Fitting a nanobody to the helix-and-strand face of a bacterial monooxygenase

The target is an antibiotic biosynthesis monooxygenase from Roseobacteraceae, and the chain shown may be one domain of a longer protein. Every structure and every binding effect described here is a computational prediction; nothing has been measured in the laboratory.

Target sequence: MQDTTQNHVMETVLFKLKDGVTTDAFLKAAEASVTYVENCSGFISRRLSGAAGTQWVETIEWASLADAEAASAGLAAAEGIGDFLAAVDETSVAMHHTQVQLSLR

The binding site combines helices, strands and loops. The helices offer small residues (Ser72, Ala73, Ala76, Ala77), greasy ones (Leu75, Ile81, Leu85) and acids (Glu69, Asp83, Glu90). Beside them lie strand residues Val13, Ala94, Met95 and His97, and loop residues Lys18, Val88 and Val93. The surface is therefore partly oily and partly negative.

The binder is a nanobody, a single antibody domain that usually grips its target with three loops, CDR1, CDR2 and CDR3. Residues are numbered sequentially along each chain, not by an antibody scheme.

Starting binder sequence: QVQLQESGGGLVQAGGSLRLSCAASGSTSYLFSLGWYRQAPGKQRELVAVIRFARTEYADSVKGRFTISRDNAKNTVYLQMDSLRPEDTAVYYCNARSWLEGLQEYWGQGTQVTVSS

The two are predicted to dock like this:
């Protein structure tokens, strides 16, 4: 039997902030991303975690890889998102897409 | 993988205009930067103009003369070059950066722009 959750994808993004960006400034800028991401087709859940001056991790569950790709493609045109994206050290970014295989609550 | 195809280069008289195009194809959903660099003979490759996220950045030497724009539906970036000068003569390269599978950088093969006096 094909599992209907086989299409669900976890998008994991590891990143650091640019030097001088505070956690408070970053989280304020991230407010634009909340509205954008929550309204993307296929959005299921999101967690953003991190510590000042160290590694940040974002996980987003999408109904399909195509949904994750469409959200990413639209992000570049989301002008309200500019400060959020500019706060990220783009050379530190690592992004992975993995199929959800087990989900427990 | 991303493929970049430039077009629009050529020979033009000083004071003239050219419009360069660069079409991106392949795995383009995670492109965060798309733009143009140039390299004149004997010089290092230098940034001309880039669209990164929703922001544009220009080299000081081209501000007010060159305009970068993007057609998101076609994944195409354009460089409108007006008031061209002989010092703009160079090979112009399209450049893209993507976060897919780590930081990836892609270059086109380049298009020659020659500005005669």
């Amino acid at each position: 039997m094909q599992d209907t959750t086989q299409n669900h994808v976890m998008e994991t993004v590891l990143f650091k902030l640019k030097d001088g960006v505070t956690t408070d400034a970053f989280l304020k800028a991230a407010e634009a991303s909340v509205t954008y991401v929550e309204n993307c087709s296929g959005f299921i859940s999101r967690r953003l975690s991190g510590a000042a001056g160290t590694q940040w991790v974002e996980t987003i569950e999408w109904a399909s890889l195509a949904d994750a790709e469409a959200a990413s493609a639209g992000l570049a045109a989301a002008e309200g998102i500019g400060d959020f994206l500019a706060a990220v050290d783009e050379t530190s970014v690592a992004m992975h897409h993995t199929q959800v295989q087990l989900s427990l609550r | 993988q991303v493929q970049l195809q430039e077009s629009g280069g050529g020979l033009v008289q000083a004071g003239g205009s050219l419009r360069l195009s660069c079409a991106a194809s392949g795995s383009t959903s995670y492109l965060f930067s798309l733009g143009w660099y140039r390299q004149a003979p004997g010089k290092q490759r230098e940034l001309v103009a880039v669209i990164r996220f929703a922001r544009t950045e220009y080299a000081d030497s081209v501000k007010g003369r060159f305009t970068i724009s993007r057609d998101n539906a076609k994944n195409t970036v354009y460089l409108q070059m007006d008031s061209l000068r002989p010092e703009d003569t160079a090979v112009y390269y399209c450049n893209a950066r993507s976060w897919l599978e780590g930081l990836q950088e892609y270059w086109g093969q380049g298009t020659q722009v020659t500005v005669s006096s």

In the starting model, CDR1 places Ser29, Tyr30 and Phe32 against the target, CDR2 contributes Arg52 and Phe53, and CDR3 contributes Trp99 and Leu103. Each candidate below changes the best design so far, and is compared with it.

1. The first candidate carries Tyr30→Asn/Ala54→Phe/Trp99→Glu. In CDR1, the binder's Tyr30 hydrogen-bonds to target Glu11 and His97 and lies against Glu69, Ser72 and Met95. Ala54 in CDR2 only grazes Ala76. Trp99 in CDR3 covers Glu90, Val93 and Met95, and its side chain hydrogen-bonds to the backbone of Glu90. Predicted affinity decreases, and the starting design remains the best. The model gives no dependable placement for the new side chains. A likely reason is that Asn and Glu replace broad aromatic surfaces with smaller, polar ones, though the three effects cannot be separated.

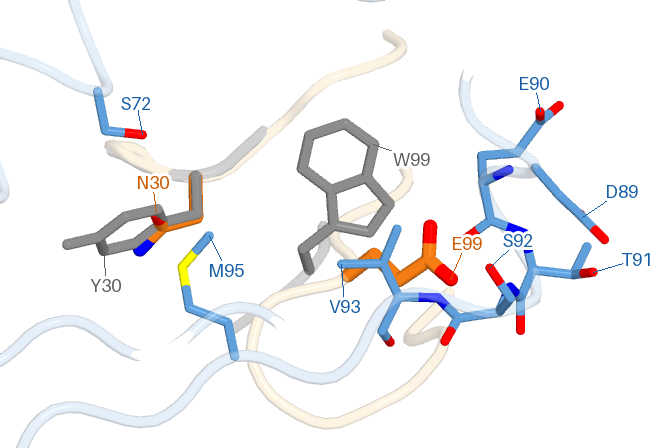
Tyr30→Asn and Trp99→Glu near target residues Ser72, Glu90, Val93 and Met95, with the old side chains gray, the new ones orange and the target blue. In every panel, a dashed line is a polar contact in that particular model; only those that persist from model to model count as bonds in the text.

2. The next candidate changes CDR3 alone, with Arg97→Leu/Leu100→Tyr/Leu103→Pro. Arg97 has no steady contact with the target, Leu100 brushes His97, and Leu103 rests on Thr91. Predicted affinity increases, so all three substitutions are carried forward. Tyr100 now skims Met95 as well as His97, and Pro103 keeps the contact with Thr91. Nearby, Trp99 exchanges its bond to Glu90 for a backbone-to-backbone hydrogen bond with Met95, while Phe53 reaches Leu75. The gain may come from this resettling of the loop, but no single substitution can claim it.

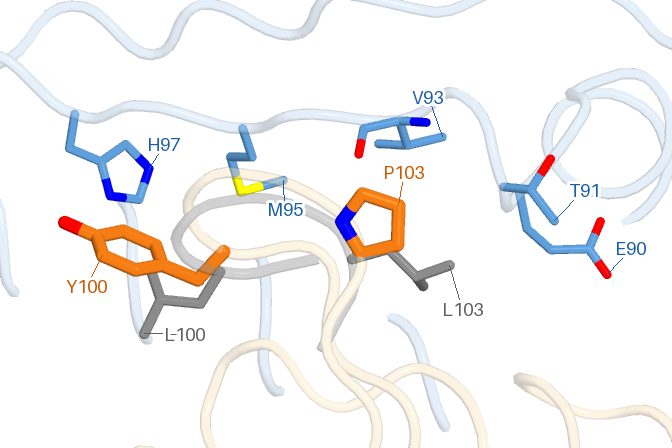
Leu103→Pro and Leu100→Tyr near target residues Thr91, Val93, Met95 and His97.

3. Here a single substitution, Trp99→His, tests the centre of CDR3. Trp99 packs against target Val93 and Met95, and its backbone bonds to that of Met95. Predicted affinity decreases sharply, and the best design so far keeps Trp99. The new complex is not modelled with confidence, so its contacts cannot be read. Because nothing else changes, the loss belongs to this position. Histidine is also aromatic, but it is smaller and more polar, which probably suits the oily Val93 and Met95 less well.

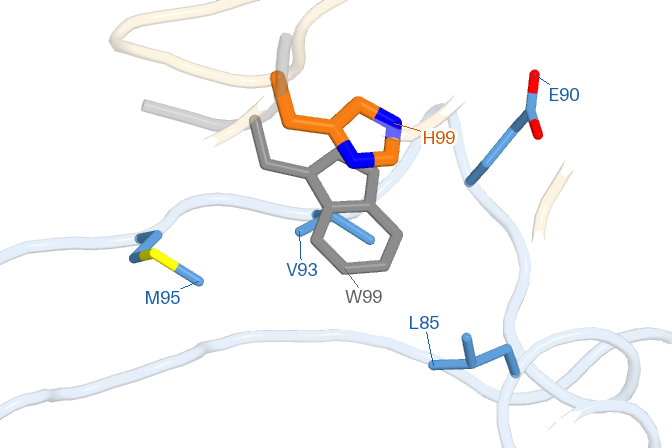
Trp99→His near target residues Leu85, Glu90, Val93 and Met95.

4. This candidate combines Ser29→Gly/Phe32→Trp in CDR1 with Pro103→Gly in CDR3. Ser29 packs on Glu69 and shares a backbone-to-backbone hydrogen bond with Ala73; Phe32 lies on Glu90; Pro103 sits on Thr91. Predicted affinity decreases sharply, and none of the three is kept. No trustworthy arrangement of the new residues emerges. Glycine has no side chain to offer Glu69 or Thr91, and tryptophan may be too bulky at position 32, but the blame cannot be divided.

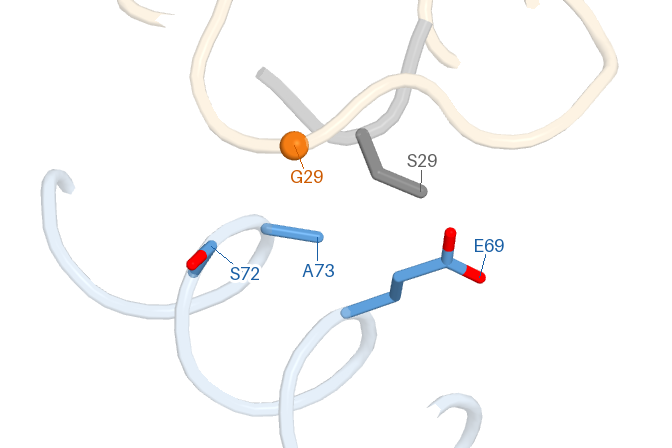
Ser29→Gly near target residues Glu69, Ser72 and Ala73.

5. Two tyrosines each lose only a hydroxyl group in Tyr30→Phe/Tyr100→Phe. Tyr30 hydrogen-bonds to target Glu69 and His97 while packing on Ser72 and Met95; Tyr100, in CDR3, just skims Met95 and His97. Predicted affinity decreases, and both tyrosines stay. The new contacts are too uncertain to describe. Phenylalanine keeps the aromatic ring but cannot make the hydrogen bonds seen at position 30, a plausible cause, although this pair alone does not show which change matters.

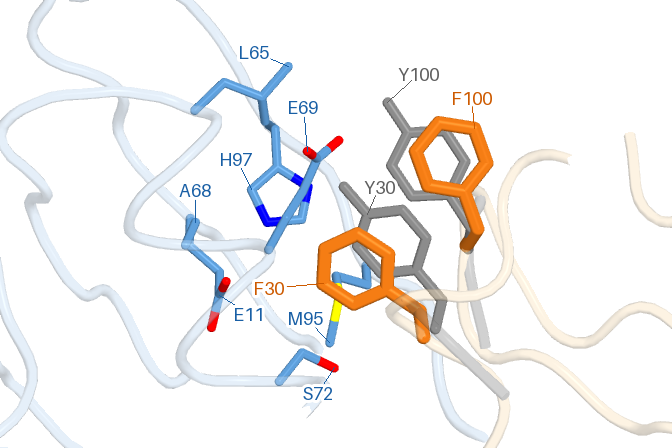
Tyr30→Phe and Tyr100→Phe near target residues Glu69, Ser72, Met95 and His97.

6. The next set is Tyr30→Glu/Glu101→Leu/Gly102→Leu. Tyr30 has the contacts just described. In CDR3, Glu101 packs on His96 and pairs backbone to backbone with Met95, while Gly102 lightly touches Val93, Ala94 and Met95. Predicted affinity decreases sharply, leaving the best design unchanged. The predicted pose is unreliable. One likely problem is charge, since a glutamate at position 30 would face the target's own Glu69. The two leucines may also contribute.

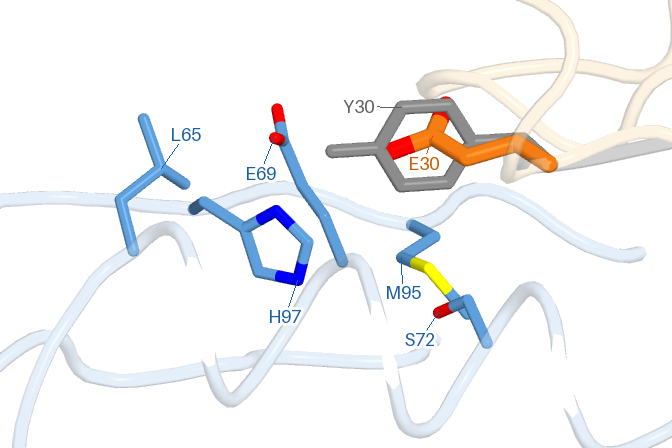
Tyr30→Glu near target residues Glu69, Ser72, Met95 and His97.

7. Arg52→Glu/Gly102→Ser comes next. Arg52, in CDR2, forms a salt bridge with the target's Glu90, and Gly102 makes only light contact with Val93, Ala94 and Met95. Predicted affinity decreases sharply, and neither substitution is retained. Again, the model does not settle on a credible set of contacts. Reversing the charge at position 52 sets acid against acid where there was an attraction, which is the likelier source of the damage, though the pair leaves this unproven.

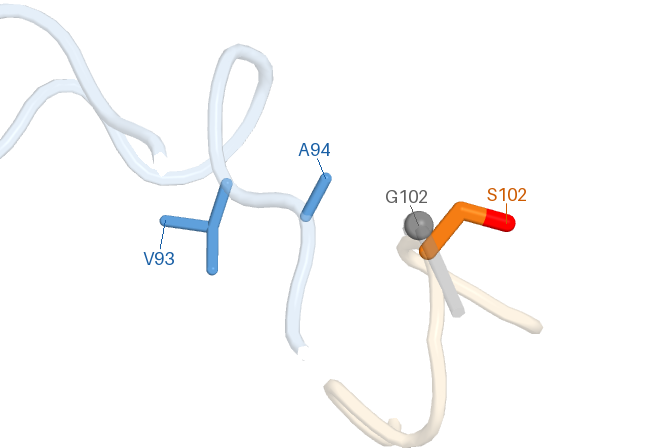
Gly102→Ser near target residues Val93 and Ala94.

8. One residue from each loop changes in Phe32→Asn/Phe53→Tyr/Trp99→Met. Phe32 packs on Glu90, Phe53 on Leu75 and Leu85, and Trp99 on Val93 and Met95. Predicted affinity decreases, and the three aromatic residues remain. The new side chains have no well-defined positions. Asparagine is small and polar, and methionine, though greasy, lacks tryptophan's wide aromatic face; either could weaken the fit, but they are not tested separately.

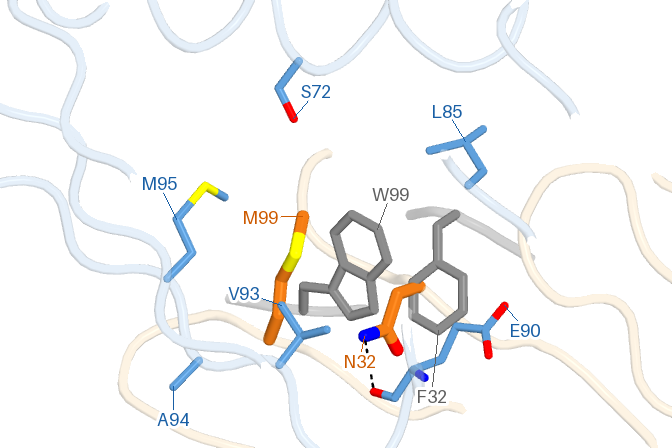
Trp99→Met and Phe32→Asn near target residues Ser72, Glu90, Val93 and Met95.

9. Phe53→Gly stands alone. This CDR2 phenylalanine packs on target Leu75 and Leu85, and glycine removes its side chain entirely. Predicted affinity increases, and Gly53 joins the best design so far. Gly53 itself only grazes Ala76, Ile81 and Leu85, while Tyr30 loses its hydrogen bond to His97. In exchange, Phe32 now packs on Ser72 and Leu75, and Ser29 on Ala73. Removing bulk at position 53 may let CDR1 sit better against the helix.

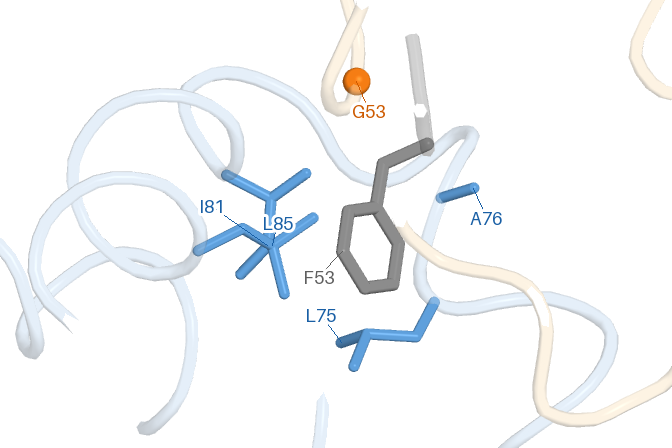
Phe53→Gly near target residues Leu75, Ala76, Ile81 and Leu85.

10. CDR1 is the subject of Tyr30→Phe/Phe32→Arg. At this stage Tyr30 packs on Ser72, Met95 and His97, and Phe32 on Ser72, Leu75 and Leu85. Predicted affinity decreases sharply, so both original residues stay. Phe30 retains its neighbors and adds Glu69. Arg32 hydrogen-bonds to Ser72 and still lies on Leu85, but no longer covers Leu75, and the bond from the binder's Ser33 to Glu90 disappears. A charged side chain probably fits this leucine-lined patch poorly.

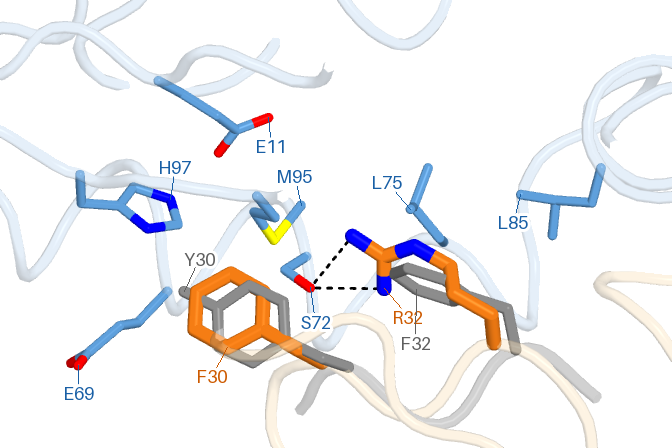
Tyr30→Phe and Phe32→Arg near target residues Glu69, Ser72, Leu75 and Leu85.

11. Gly102→Ser returns, this time with Glu105→Asp. Both lie in CDR3: Gly102 lightly touches Val93, Ala94 and Met95, and Glu105 has no steady contact. Predicted affinity increases, and both substitutions are carried forward. Ser102 now brushes only Val93, and Asp105 remains clear of the target. Elsewhere, Tyr30 regains its hydrogen bond to His97, while Trp99 gives up its contact with Val13. The restored bond may help, but the changed residues' own contacts do not explain the gain.

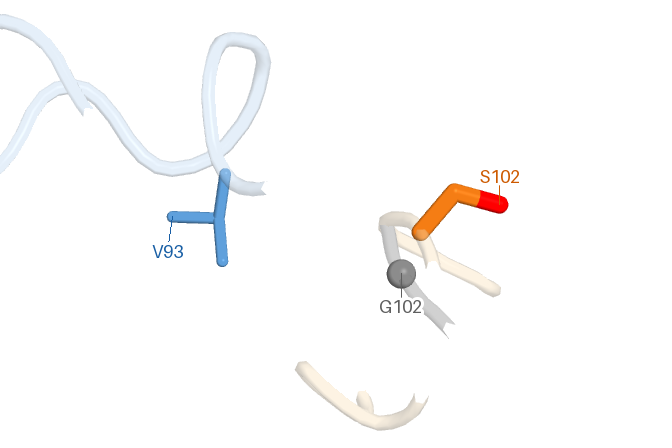
Gly102→Ser near target residue Val93.

12. This candidate pairs Arg55→Ile in CDR2 with Pro103→Gly in CDR3. Arg55 forms a salt bridge with target Asp83 and packs on Gly82 and Ala86; Pro103 rests on Thr91 and Val93. Predicted affinity decreases sharply, and both old residues are kept. The resulting interface cannot be placed with confidence. Isoleucine has no charge with which to hold Asp83, and glycine offers no side chain to Thr91 and Val93, so each may contribute.

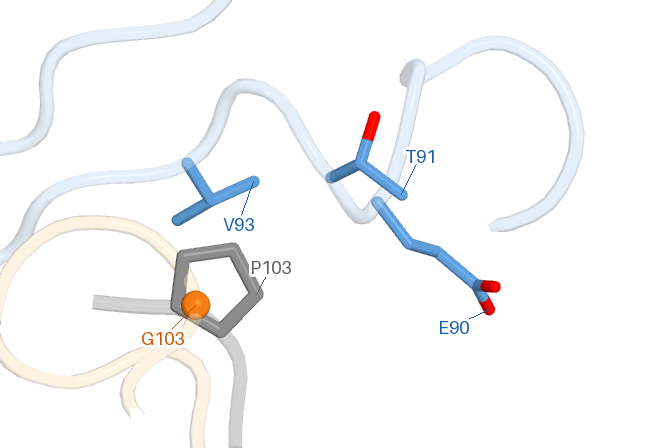
Pro103→Gly near target residues Glu90, Thr91 and Val93.

13. Ser29→Ala/Thr56→Pro touches CDR1 and CDR2. Ser29 packs on Ala73 and bonds to it backbone to backbone, whereas Thr56 does not steadily meet the target. Predicted affinity increases, and both substitutions are adopted. Ala29 preserves both of the serine's contacts, Pro56 still makes none, and Arg55 packs more closely on Asp83. Losing the serine hydroxyl evidently costs little here, but these small shifts do not fully account for the improvement.

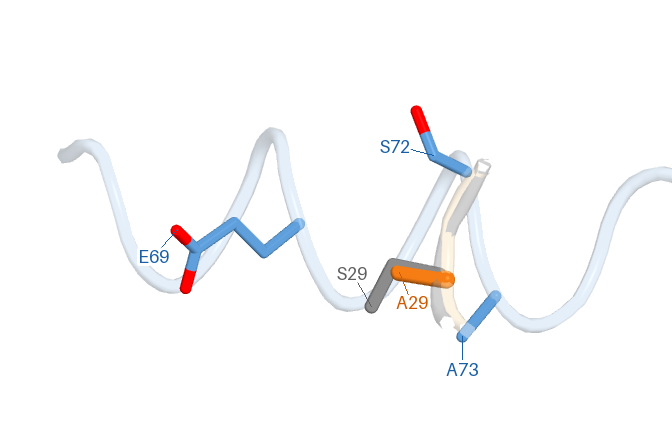
Ser29→Ala near target residues Glu69, Ser72 and Ala73.

14. Three conservative substitutions follow: Leu31→Ile/Leu34→Met in CDR1 and Glu57→Asp in CDR2. None of the old residues has a steady contact with the target. Predicted affinity increases, and all three enter the best design so far. Ile31 now skims Ala76, Met34 and Asp57 remain away from the surface, and Trp99 recovers its packing on Val13. That recovery may matter, but the contacts give no firm reason for the gain.

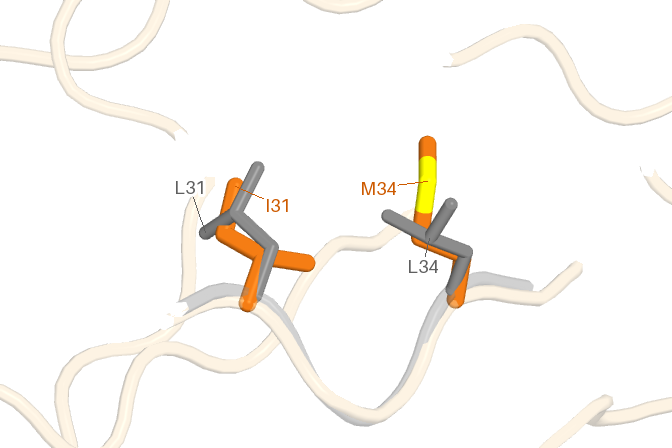
Leu31→Ile and Leu34→Met, with no target residue close enough to be drawn.

15. Tyr30→Glu is tried again, now with Leu97→Ile/Ser102→Thr. Tyr30 packs on Ser72, Met95 and His97 and hydrogen-bonds to His97; Leu97 packs on Glu90; Ser102 brushes Val93. Predicted affinity decreases sharply, and the best design stays as it was. Glu30 hydrogen-bonds to Ser72 but loses Met95 and His97, Ile97 barely reaches Glu90, and Trp99 withdraws from Val13 and Met95. Swapping an aromatic ring for a charged chain is the likeliest weakness, though not an isolated one.

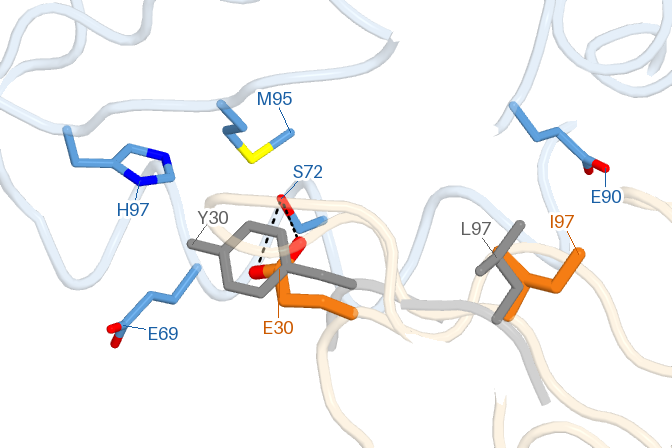
Tyr30→Glu and Leu97→Ile near target residues Ser72, Glu90, Met95 and His97.

16. Tyr100→Phe is now made by itself. Tyr100, in CDR3, only skims target Met95. Predicted affinity is essentially unchanged, so Tyr100 stays. Phe100 has no steady contact with the target. With so little contact to lose, the hydroxyl probably contributes little at this position.

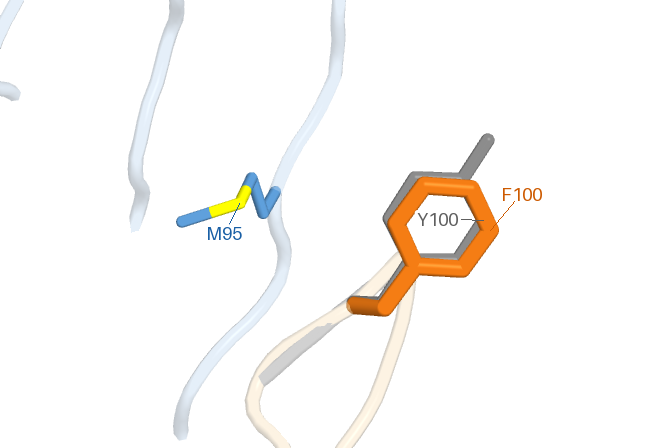
Tyr100→Phe near target residue Met95.

The overall best is the design reached with Leu31→Ile/Leu34→Met/Glu57→Asp. Its predicted affinity is far higher than that of the starting binder, and its interface is modelled with confidence.

Final binder sequence: QVQLQESGGGLVQAGGSLRLSCAASGSTAYIFSMGWYRQAPGKQRELVAVIRGARPDYADSVKGRFTISRDNAKNTVYLQMDSLRPEDTAVYYCNALSWYESPQDYWGQGTQVTVSS

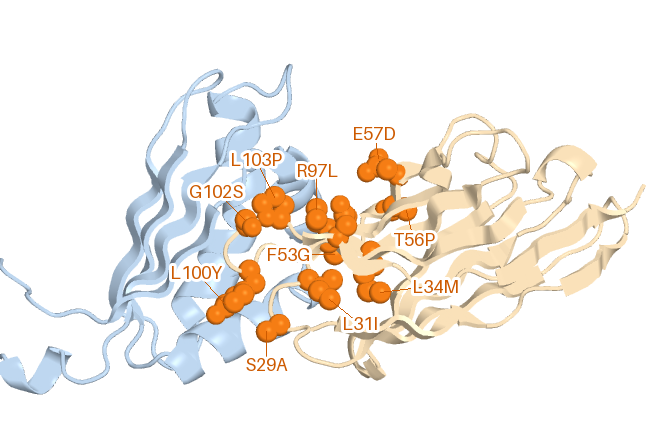
The whole final complex, with the target pale blue, the binder pale orange and the side chains that differ from the start shown as orange spheres.

What this target wants from a binder

The predictions favor a large aromatic residue at the centre of CDR3. Trp99 spans Val13, Leu85, Val88, Glu90, Val93 and Met95, and changing it to histidine alone is costly. Glutamate and methionine also appear only in weaker candidates, though alongside other changes.

In CDR1, the favored pattern is tyrosine at 30, against Ser72, Met95 and His97, and phenylalanine at 32, against Ser72, Leu75 and Leu85. Every replacement tried at either position belongs to a weaker candidate, but always in company. Position 29 needs little more than a small side chain beside Ala73: alanine is accepted, while glycine appears only in a losing group.

In CDR2, arginines suit the acidic patches, Arg52 pairing with Glu90 and Arg55 with Asp83. Removing or reversing these charges looks unwise, although neither change was tested alone. Position 53 favors glycine over phenylalanine, a clear result from a single substitution, so more contact at one residue is not always better.

Around Trp99, the predictions favor Leu97 on Glu90 and Pro103 on Thr91; glycine at 103 appears only in weaker groups. Serine at 102 occurs in both a weaker and a stronger candidate, so its partners matter. Tyrosine and phenylalanine look interchangeable at 100. Above all, avoid placing acids near Glu69 and Glu90 or trading the central aromatics for small or charged side chains.